# Side-chain changes in a nanobody against a FeoA-like domain

The target was a ferrous iron transporter FeoA-like domain-containing protein from Sphingomonadales.

Target sequence: MTLDLLPIDQRARIVAVDWNALVPEEARRLRALGLEEGATVSVSHRGVAGGRDPIAIAIGRMTIAVRRAHAIAMEVSPL

Starting nanobody, numbered sequentially rather than by an antibody scheme: QLQLVESGGGLVQAGGSLRLSCTASGFTDFMGWFRQGPGKEREFVASIWYDGGGTYYADSVKGRFTISRDNAKNTLYLQMNSLKSEDTAVYYCATLEDIIGVINNAEGYAYWGKGTRVTVSS

Backbone model:
């Protein structure tokens, strides 16, 4: 499943990322923050419908805001 | 070129309330409040998403402070209740520049206001 569909507070491991679907600068930023294959993540919040579509991802002690398109690029396996 | 202007700071007695405002000159997805007390580093207070449903608070203010925004006025608010002397600080409004950022740390924010001073007397 993609990360944007992960239930709130469900832990999962990133098993693949479609880096070619992302703007190169954004892909580098996500990787620099540790959002890559092998990372353990959860979704702490999703924005409502209405155009912004932000998702808050918990990884380690950080909470990272991303767009839905970034989360769609990330395949996860629930733990 | 995004400008953030805070207002509403002042002197208040412990146990009192204040409401801070921050007006943004442009579009903002994600906004937050930070504060810097005397001799301390800037610390996270609260943040809110554009849709108003996603809020996050520092543990030290949870239950006492409420963040909100009025997108029609491009204005962010912080309602501060049950104020304590340790809440004395310069309060800063901030926003993320990038669509990817750490939301609970000052280093994740690109644009900052000049701050508004809150003093809580005993």
């Amino acid at each position: 499943m993609t990360l944007d569909l992960l239930p709130i507070d469900q832990r999962a491991r990133i098993v693949a990322v479609d880096w070619n679907a992302l703007v190169p600068e954004e892909a580098r930023r996500l990787r620099a923050l540790g959002l890559e294959e092998g990372a353990t993540v959860s979704v702490s919040h999703r924005g409502v419908a209405g155009g912004r579509d932000p998702i808050a991802i918990a990884i380690g002690r950080m909470t990272i805001a991303v767009r839905r398109a970034h989360a769609i690029a990330m395949e996860v396996s629930p733990l | 070129q995004l400008q953030l202007v805070e207002s509403g700071g002042g002197l208040v007695q412990a146990g009192g309330s204040l409401r801070l405002s921050c007006t943004a000159s442009g579009f903002t997805d994600f906004m937050g409040w930070f504060r810097q007390g005397p001799g301390k580093e800037r610390e996270f207070v609260a943040s809110i998403w554009y849709d108003g449903g996603g809020t996050y608070y520092a543990d030290s203010v949870k239950g006492r402070f409420t963040i909100s925004r009025d997108n029609a006025k491009n204005t962010l608010y912080l309602q501060m209740n049950s104020l304590k002397s340790e809440d004395t600080a310069v309060y800063y409004c901030a926003t993320l520049e990038d669509i990817i950022g750490v939301i609970n740390n000052a280093e994740g924010y690109a644009y900052w206001g000049k701050g508004t001073r809150v003093t809580v007397s005993s």

Every structure and binding outcome here was predicted by computation, and none was measured.

## Asp29Arg

The nanobody's Asp29 formed salt bridges with target Arg52 and Arg67. Predicted binding strength for the Asp29Arg variant seemed about level with that of the parent, the best design so far.

Arg29 made no steady target contact, and binder Ile99 lost its packing against target His70. Since even a charge reversal was tolerated, these salt bridges probably contributed little. Asp29 stayed.

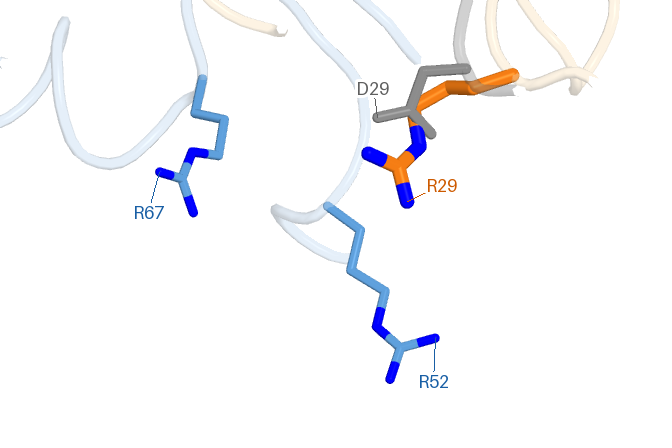
Asp29Arg beside target Arg52 and Arg67, with the old side chain gray, the new one orange and target residues blue. Dashes in these pictures mark polar contacts in a single prediction; the discussion ignores those that don't recur across predictions.

## Ile103Val

Binder Ile103 shared a backbone hydrogen bond with target Thr63 and packed against Thr63 and Ala65 on the same strand. Given Ile103Val, the variant was expected to fall short of the parent in binding.

The nanobody could not be placed reliably on the target, so no new contacts explained the result. Removing a methylene group may have unsettled a marginal interface. Isoleucine was retained.

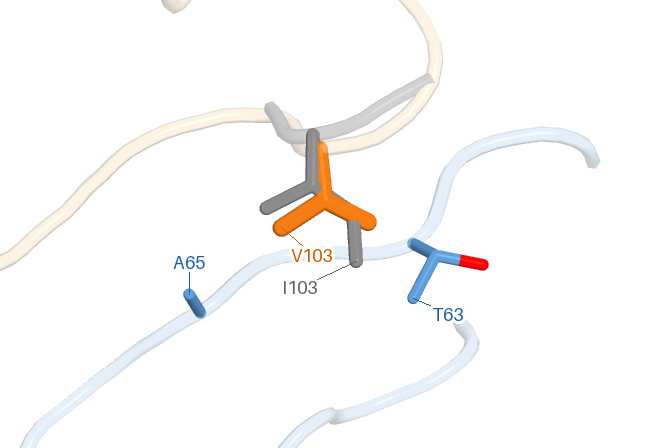
Ile103Val with target Thr63 and Ala65.

## Trp49Ser

The binder's bulky Trp49 rested against target His45, Pro54 and Ala56. Introducing Trp49Ser was predicted to raise binding, and this variant became the parent.

Ser49 still packed against target His45 and now hydrogen-bonded to it. Binder Phe30 reached target Pro54, and binder Tyr56 reached target Ser44. The smaller side chain probably let its neighbours settle onto the surface. That apparently outweighed binder Asp51 approaching the like-charged target Asp53, and binder Ile99 losing touch with target His70.

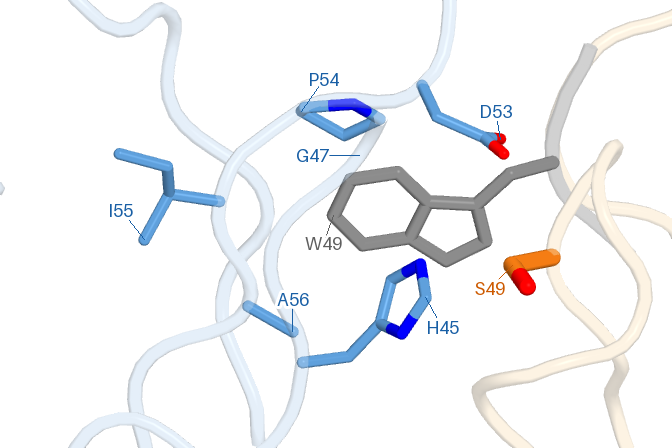
Trp49Ser among target residues including His45, Asp53, Pro54 and Ala56.

## Ile99Pro

In the new parent, binder Ile99 lay against target Glu26 and Arg67. With Ile99Pro in place, the parent was predicted to be roughly matched as a binder.

Pro99 kept only the contact with target Arg67. Either the lost packing mattered little, or proline's restriction of the backbone compensated for it. The parent remained unchanged.

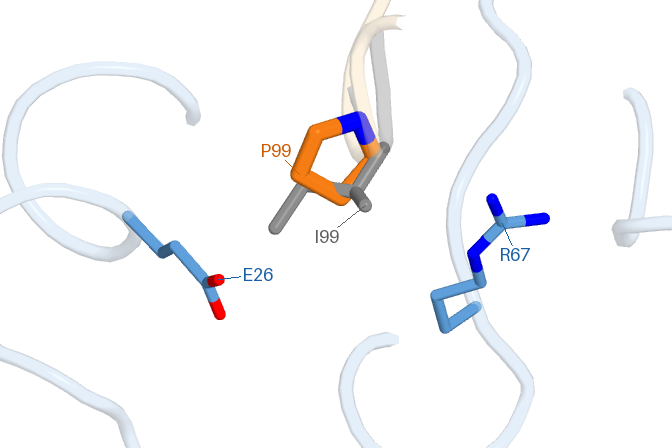
Ile99Pro with target Glu26 and Arg67.

## Asn104Trp

Binder Asn104 hydrogen-bonded to the backbone of target Arg61 and Thr63 and packed against Met62 between them. Modelled binding strength for the Asn104Trp variant was far lower than for the parent.

No dependable arrangement of the complex emerged. A large, rigid indole cannot reproduce an amide's hydrogen-bonding pattern and may not have fitted beside the target backbone. The change was dropped.

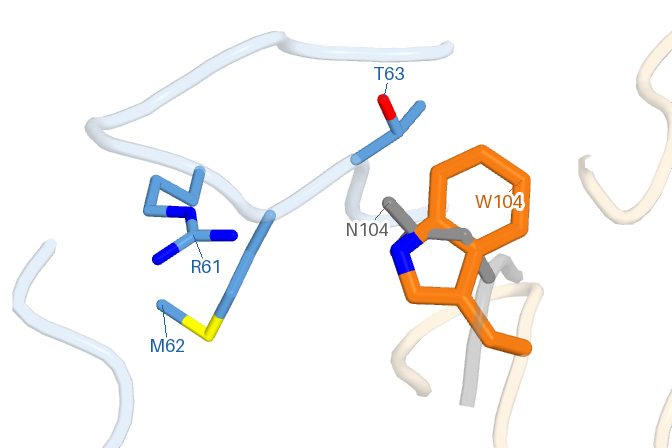
Asn104Trp with target Arg61, Met62 and Thr63.

## Tyr50Glu/Asp51Ser

Binder Tyr50 and Asp51 both hydrogen-bonded through their backbones to target Asp53. Asp51 sat near that residue's like charge and also bonded to target His45. Given Tyr50Glu/Asp51Ser, the variant was expected to bind less well than the parent.

Glu50 gained a salt bridge to target Arg52 but brought its own negative charge near target Asp53. Ser51 bonded to Asp53 instead of His45. Binder Ser49 also bonded to Asp53 while losing its His45 packing, and binder Tyr56 lost its hydrogen bond to target Ser44. Disruption around target Ser44 and His45 may have outweighed the gains, though neither change could be blamed alone. Neither was kept.

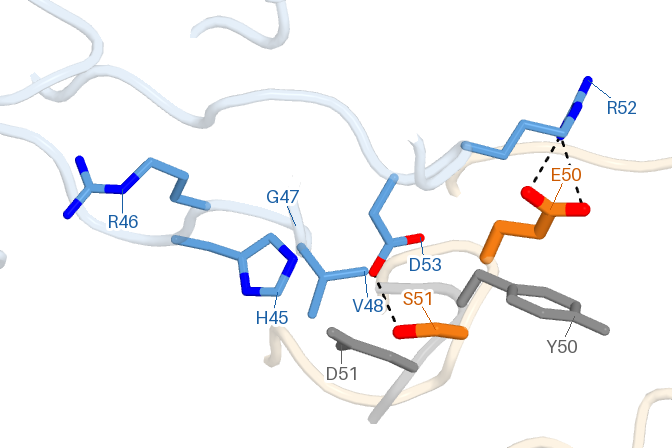
Tyr50Glu/Asp51Ser near target residues including His45, Arg52 and Asp53.

## Ile103Val in the Ser49 background

Binder Ile103 now packed against target Thr63 and paired with its backbone. Introducing Ile103Val was predicted to leave binding essentially intact.

Val103 preserved both interactions. The same change had hurt the starting design, which suggests that the Ser49 interface could better tolerate a shorter side chain here. A substitution's effect depends on its background. The parent kept Ile103.

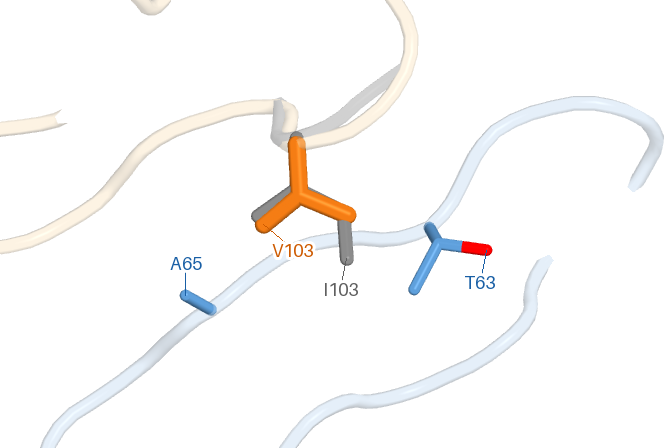
Ile103Val beside target Thr63 and Ala65.

## Asn104Gln

Binder Asn104 still touched target Met62 and bonded to the backbone of target Arg61 and Thr63. With Asn104Gln in place, the parent was predicted to be outperformed as a binder.

Gln104 gave up the Arg61 bond but kept the other contacts, adding packing against target Thr63 and a hydrogen bond to its side chain. Binder Val102 also reached target Leu33. Glutamine carries the same amide on a longer arm, which probably suited the distance to Thr63. Gln104 was carried forward.

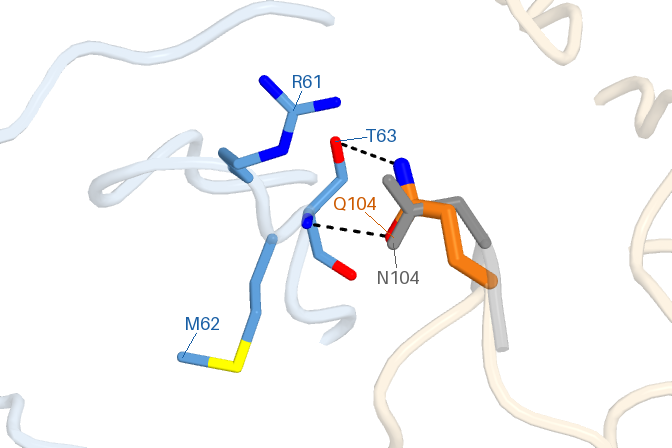
Asn104Gln with target Arg61, Met62 and Thr63.

## Gly54Ala/Ile100Phe

The backbone of binder Gly54 hydrogen-bonded to target His45, while binder Ile100 nestled against the target's helical residues Glu26, Arg29, Leu30 and His70. Computed binding strength for Gly54Ala/Ile100Phe was lower than for the parent.

Phe100 retained those neighbours, adding target Val66 and a backbone hydrogen bond to target Arg29. Ala54 packed against target His45, but the hydrogen bonds to that histidine from binder positions 49, 51 and 54 disappeared. Either this disrupted network or the aromatic bulk could have been responsible. Both changes were discarded.

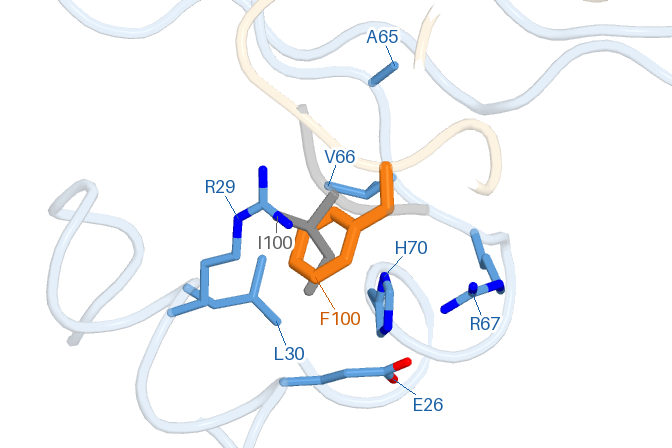
Ile100Phe among target residues including Glu26, Arg29, Leu30, Val66 and His70.

## Gly101Ala

Binder Gly101 formed a backbone-to-backbone hydrogen bond with target Ala65. Given Gly101Ala, the variant was expected to surpass the parent in binding.

Ala101 made the same bond and nothing new, so the contacts did not explain the gain. Alanine is less flexible than glycine and may have reduced the cost of ordering the loop against the target strand. This variant became the parent.

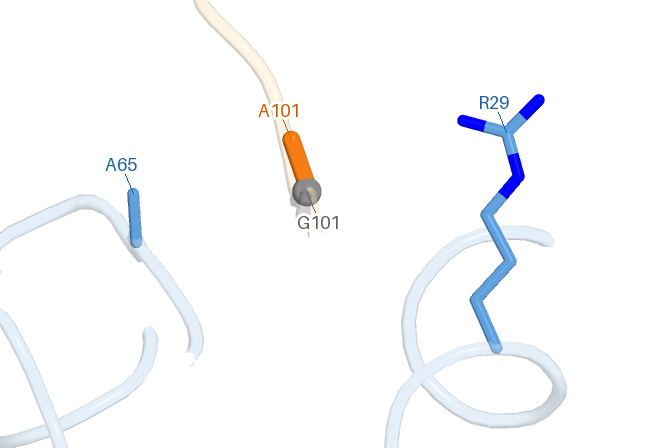
Gly101Ala with target Arg29 and Ala65.

## Ile99Pro/Ala101Val

Binder Ile99 touched target Arg67, and binder Ala101 paired with the backbone of target Ala65. Introducing Ile99Pro/Ala101Val was predicted to strengthen binding.

Pro99 packed along target Ala65, Val66 and Arg67, while Val101 maintained the backbone bond. Valine favors extended conformations and proline limits motion, so together they may have shaped the loop to the strand. Proline alone had been neutral, but in a different parent, leaving each change's share uncertain. Both were carried forward.

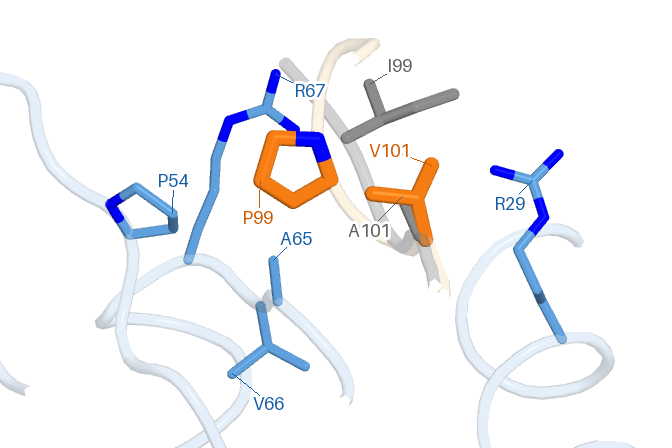
Ile99Pro/Ala101Val with target Arg29, Pro54, Ala65, Val66 and Arg67.

## Ile103Thr

In this parent, binder Ile103 covered target Thr63 and Ala65 while bonding to the Thr63 backbone. Against Ile103Thr, the parent was predicted to be the better binder by far.

Thr103 kept the contacts with target Thr63 and added a hydrogen bond to its backbone, but neither it nor binder Pro99 packed against target Ala65 any longer. The added bond apparently could not repay lost hydrophobic contact and the cost of taking a hydroxyl out of water. Ile103 stayed.

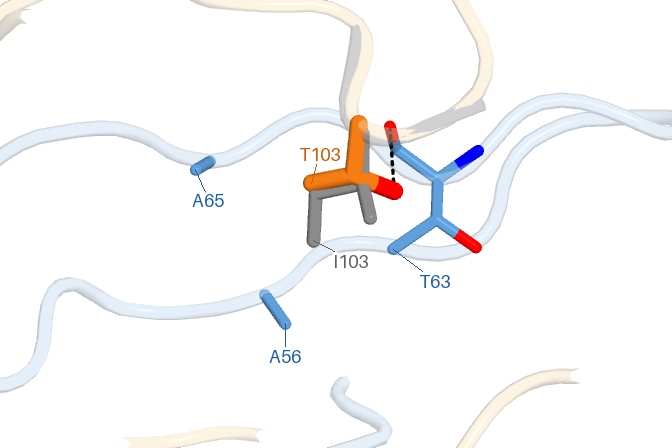
Ile103Thr with target Ala56, Thr63 and Ala65.

## Ser49Trp

Binder Ser49 packed against target His45 and hydrogen-bonded to it. Predicted binding strength for the Ser49Trp variant fell far below that of the parent.

Tryptophan touched target His45, Pro54, Ala56 and Ala65 but lacked serine's hydrogen bond. Binder Phe30 lost contact with target Pro54, and binder Tyr50 and Asp51 lost their backbone bonds to target Asp53. This reversal supported the idea that bulk here held neighbouring residues off the target. Serine was retained.

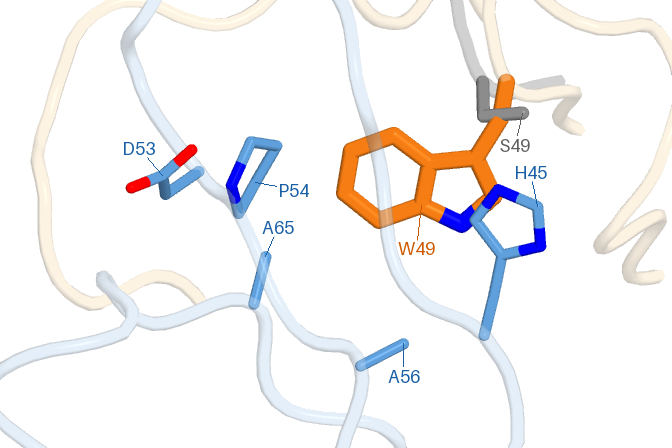
Ser49Trp with target His45, Asp53, Pro54, Ala56 and Ala65.

## Ser49His/Ile100Thr

Binder Ser49 engaged target His45, and binder Ile100 lay against target Glu26, Arg29, Leu30 and His70. Given Ser49His/Ile100Thr, the variant was expected to fall far short of the parent in binding.

His49 touched target His45 and Asp53 but hydrogen-bonded only to Asp53. Thr100 bonded to target His70 and the Ala65 backbone, yet packed only against Leu30. The salt bridge from binder Asp98 to target Arg67 vanished, as did packing of binder Pro99 on target Ala65 and binder Gln104 on target Thr63. Crowding at position 49, reduced hydrophobic contact at 100, or both may have been responsible. Neither change was kept.

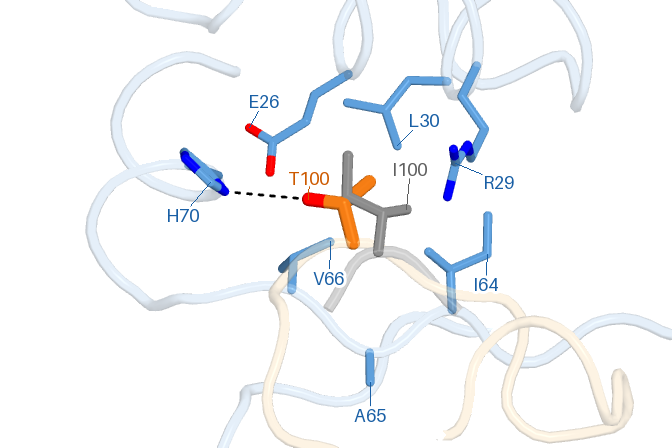
Ile100Thr among target residues including Glu26, Arg29, Leu30, Ala65 and His70.

## Val102Tyr

Binder Val102 sat against the hydrophobic target residues Leu33 and Met62. Introducing Val102Tyr was predicted to lower binding sharply.

Tyr102 kept both neighbours, reached target Ile64 and hydrogen-bonded to the Leu33 backbone. At target Ala65, binder Ile100 gained a backbone bond while binder Pro99 lost its packing. The added contacts offered no clear explanation, although the large ring may have pushed the loop out of its preferred position. Val102 stayed.

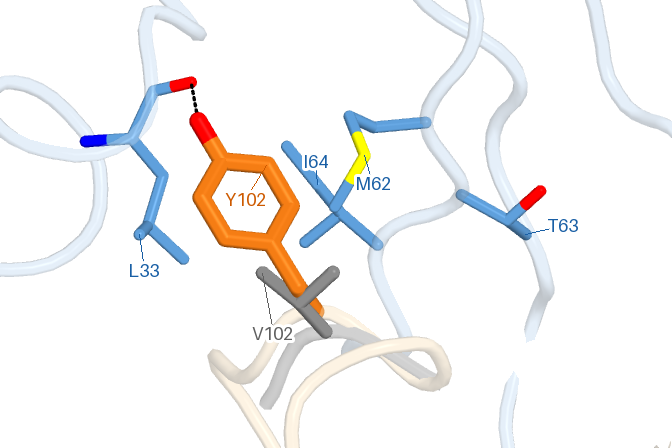
Val102Tyr with target Leu33, Met62, Thr63 and Ile64.

## Ile100Leu

Binder Ile100 occupied the surface formed by target Glu26, Arg29, Leu30 and His70. Compared with Ile100Leu, the parent was expected to remain the better binder.

Leu100 kept that packing, adding target Val66 and a backbone bond with target Ala65. However, binder Asp98 lost its salt bridge to target Arg67, and binder Pro99 and Val102 parted from target Ala65 and Leu33, respectively. Leucine matches isoleucine in size but branches farther from the backbone, which may have shifted the surrounding loop. The change was not kept.

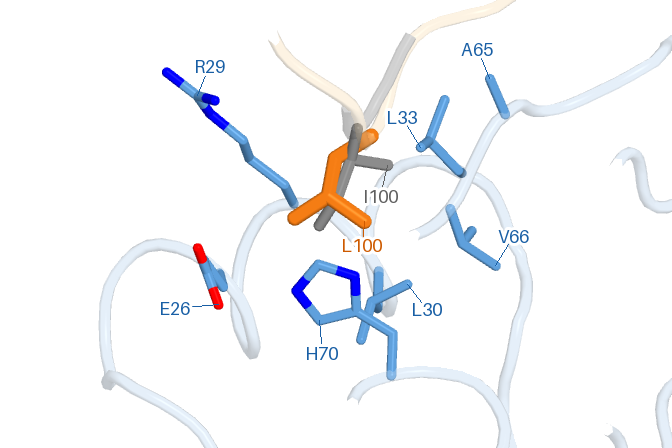
Ile100Leu among target residues including Glu26, Arg29, Leu30, Ala65, Val66 and His70.

## Trp49Ser/Ile99Pro/Gly101Val/Asn104Gln

The best design overall carried Trp49Ser/Ile99Pro/Gly101Val/Asn104Gln. It was predicted to bind far better than the starting nanobody, and its interface was modelled with confidence.

Final sequence: QLQLVESGGGLVQAGGSLRLSCTASGFTDFMGWFRQGPGKEREFVASISYDGGGTYYADSVKGRFTISRDNAKNTLYLQMNSLKSEDTAVYYCATLEDPIVVIQNAEGYAYWGKGTRVTVSS

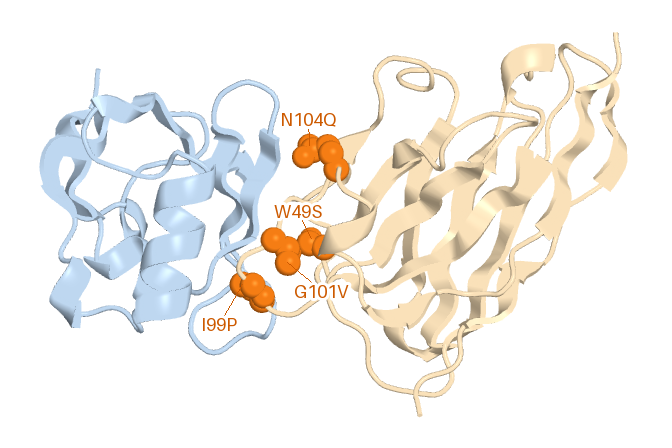
The final complex, with the target pale blue, the binder pale orange and side chains that differ from the start as orange spheres.

## What the predictions favored for this target

The predictions favored a binder loop, residues 99 to 104, laid along the target strand from Met62 to Val66, with backbone bonds from binder position 101 to target Ala65 and from 103 to target Thr63. Alanine was preferred to glycine at 101, and valine there together with Pro99 did better still. Aliphatic side chains suited the rest: binder Ile100 against the target helices, Val102 against target Leu33 and Met62, and Ile103 over target Thr63 and Ala65, where valine was tolerated in only one of the backgrounds tried. At binder position 104, glutamine's longer amide was preferred.

On the neighbouring surface, the predictions favored a small, polar Ser49 in the binder, which apparently left room for Phe30, Tyr50, Asp51, Gly54 and Tyr56 to engage the target's Ser44, His45, Asp53 and Pro54. Charge at binder position 29 seemed to matter little in the starting design.

The predictions argued against large aromatics at binder positions 49, 102 and 104, polar threonine at 103, and even leucine in place of Ile100. Several variants gained local contacts yet were predicted to bind less well, so the favored side chains were generally those that fitted while preserving their neighbours' contacts.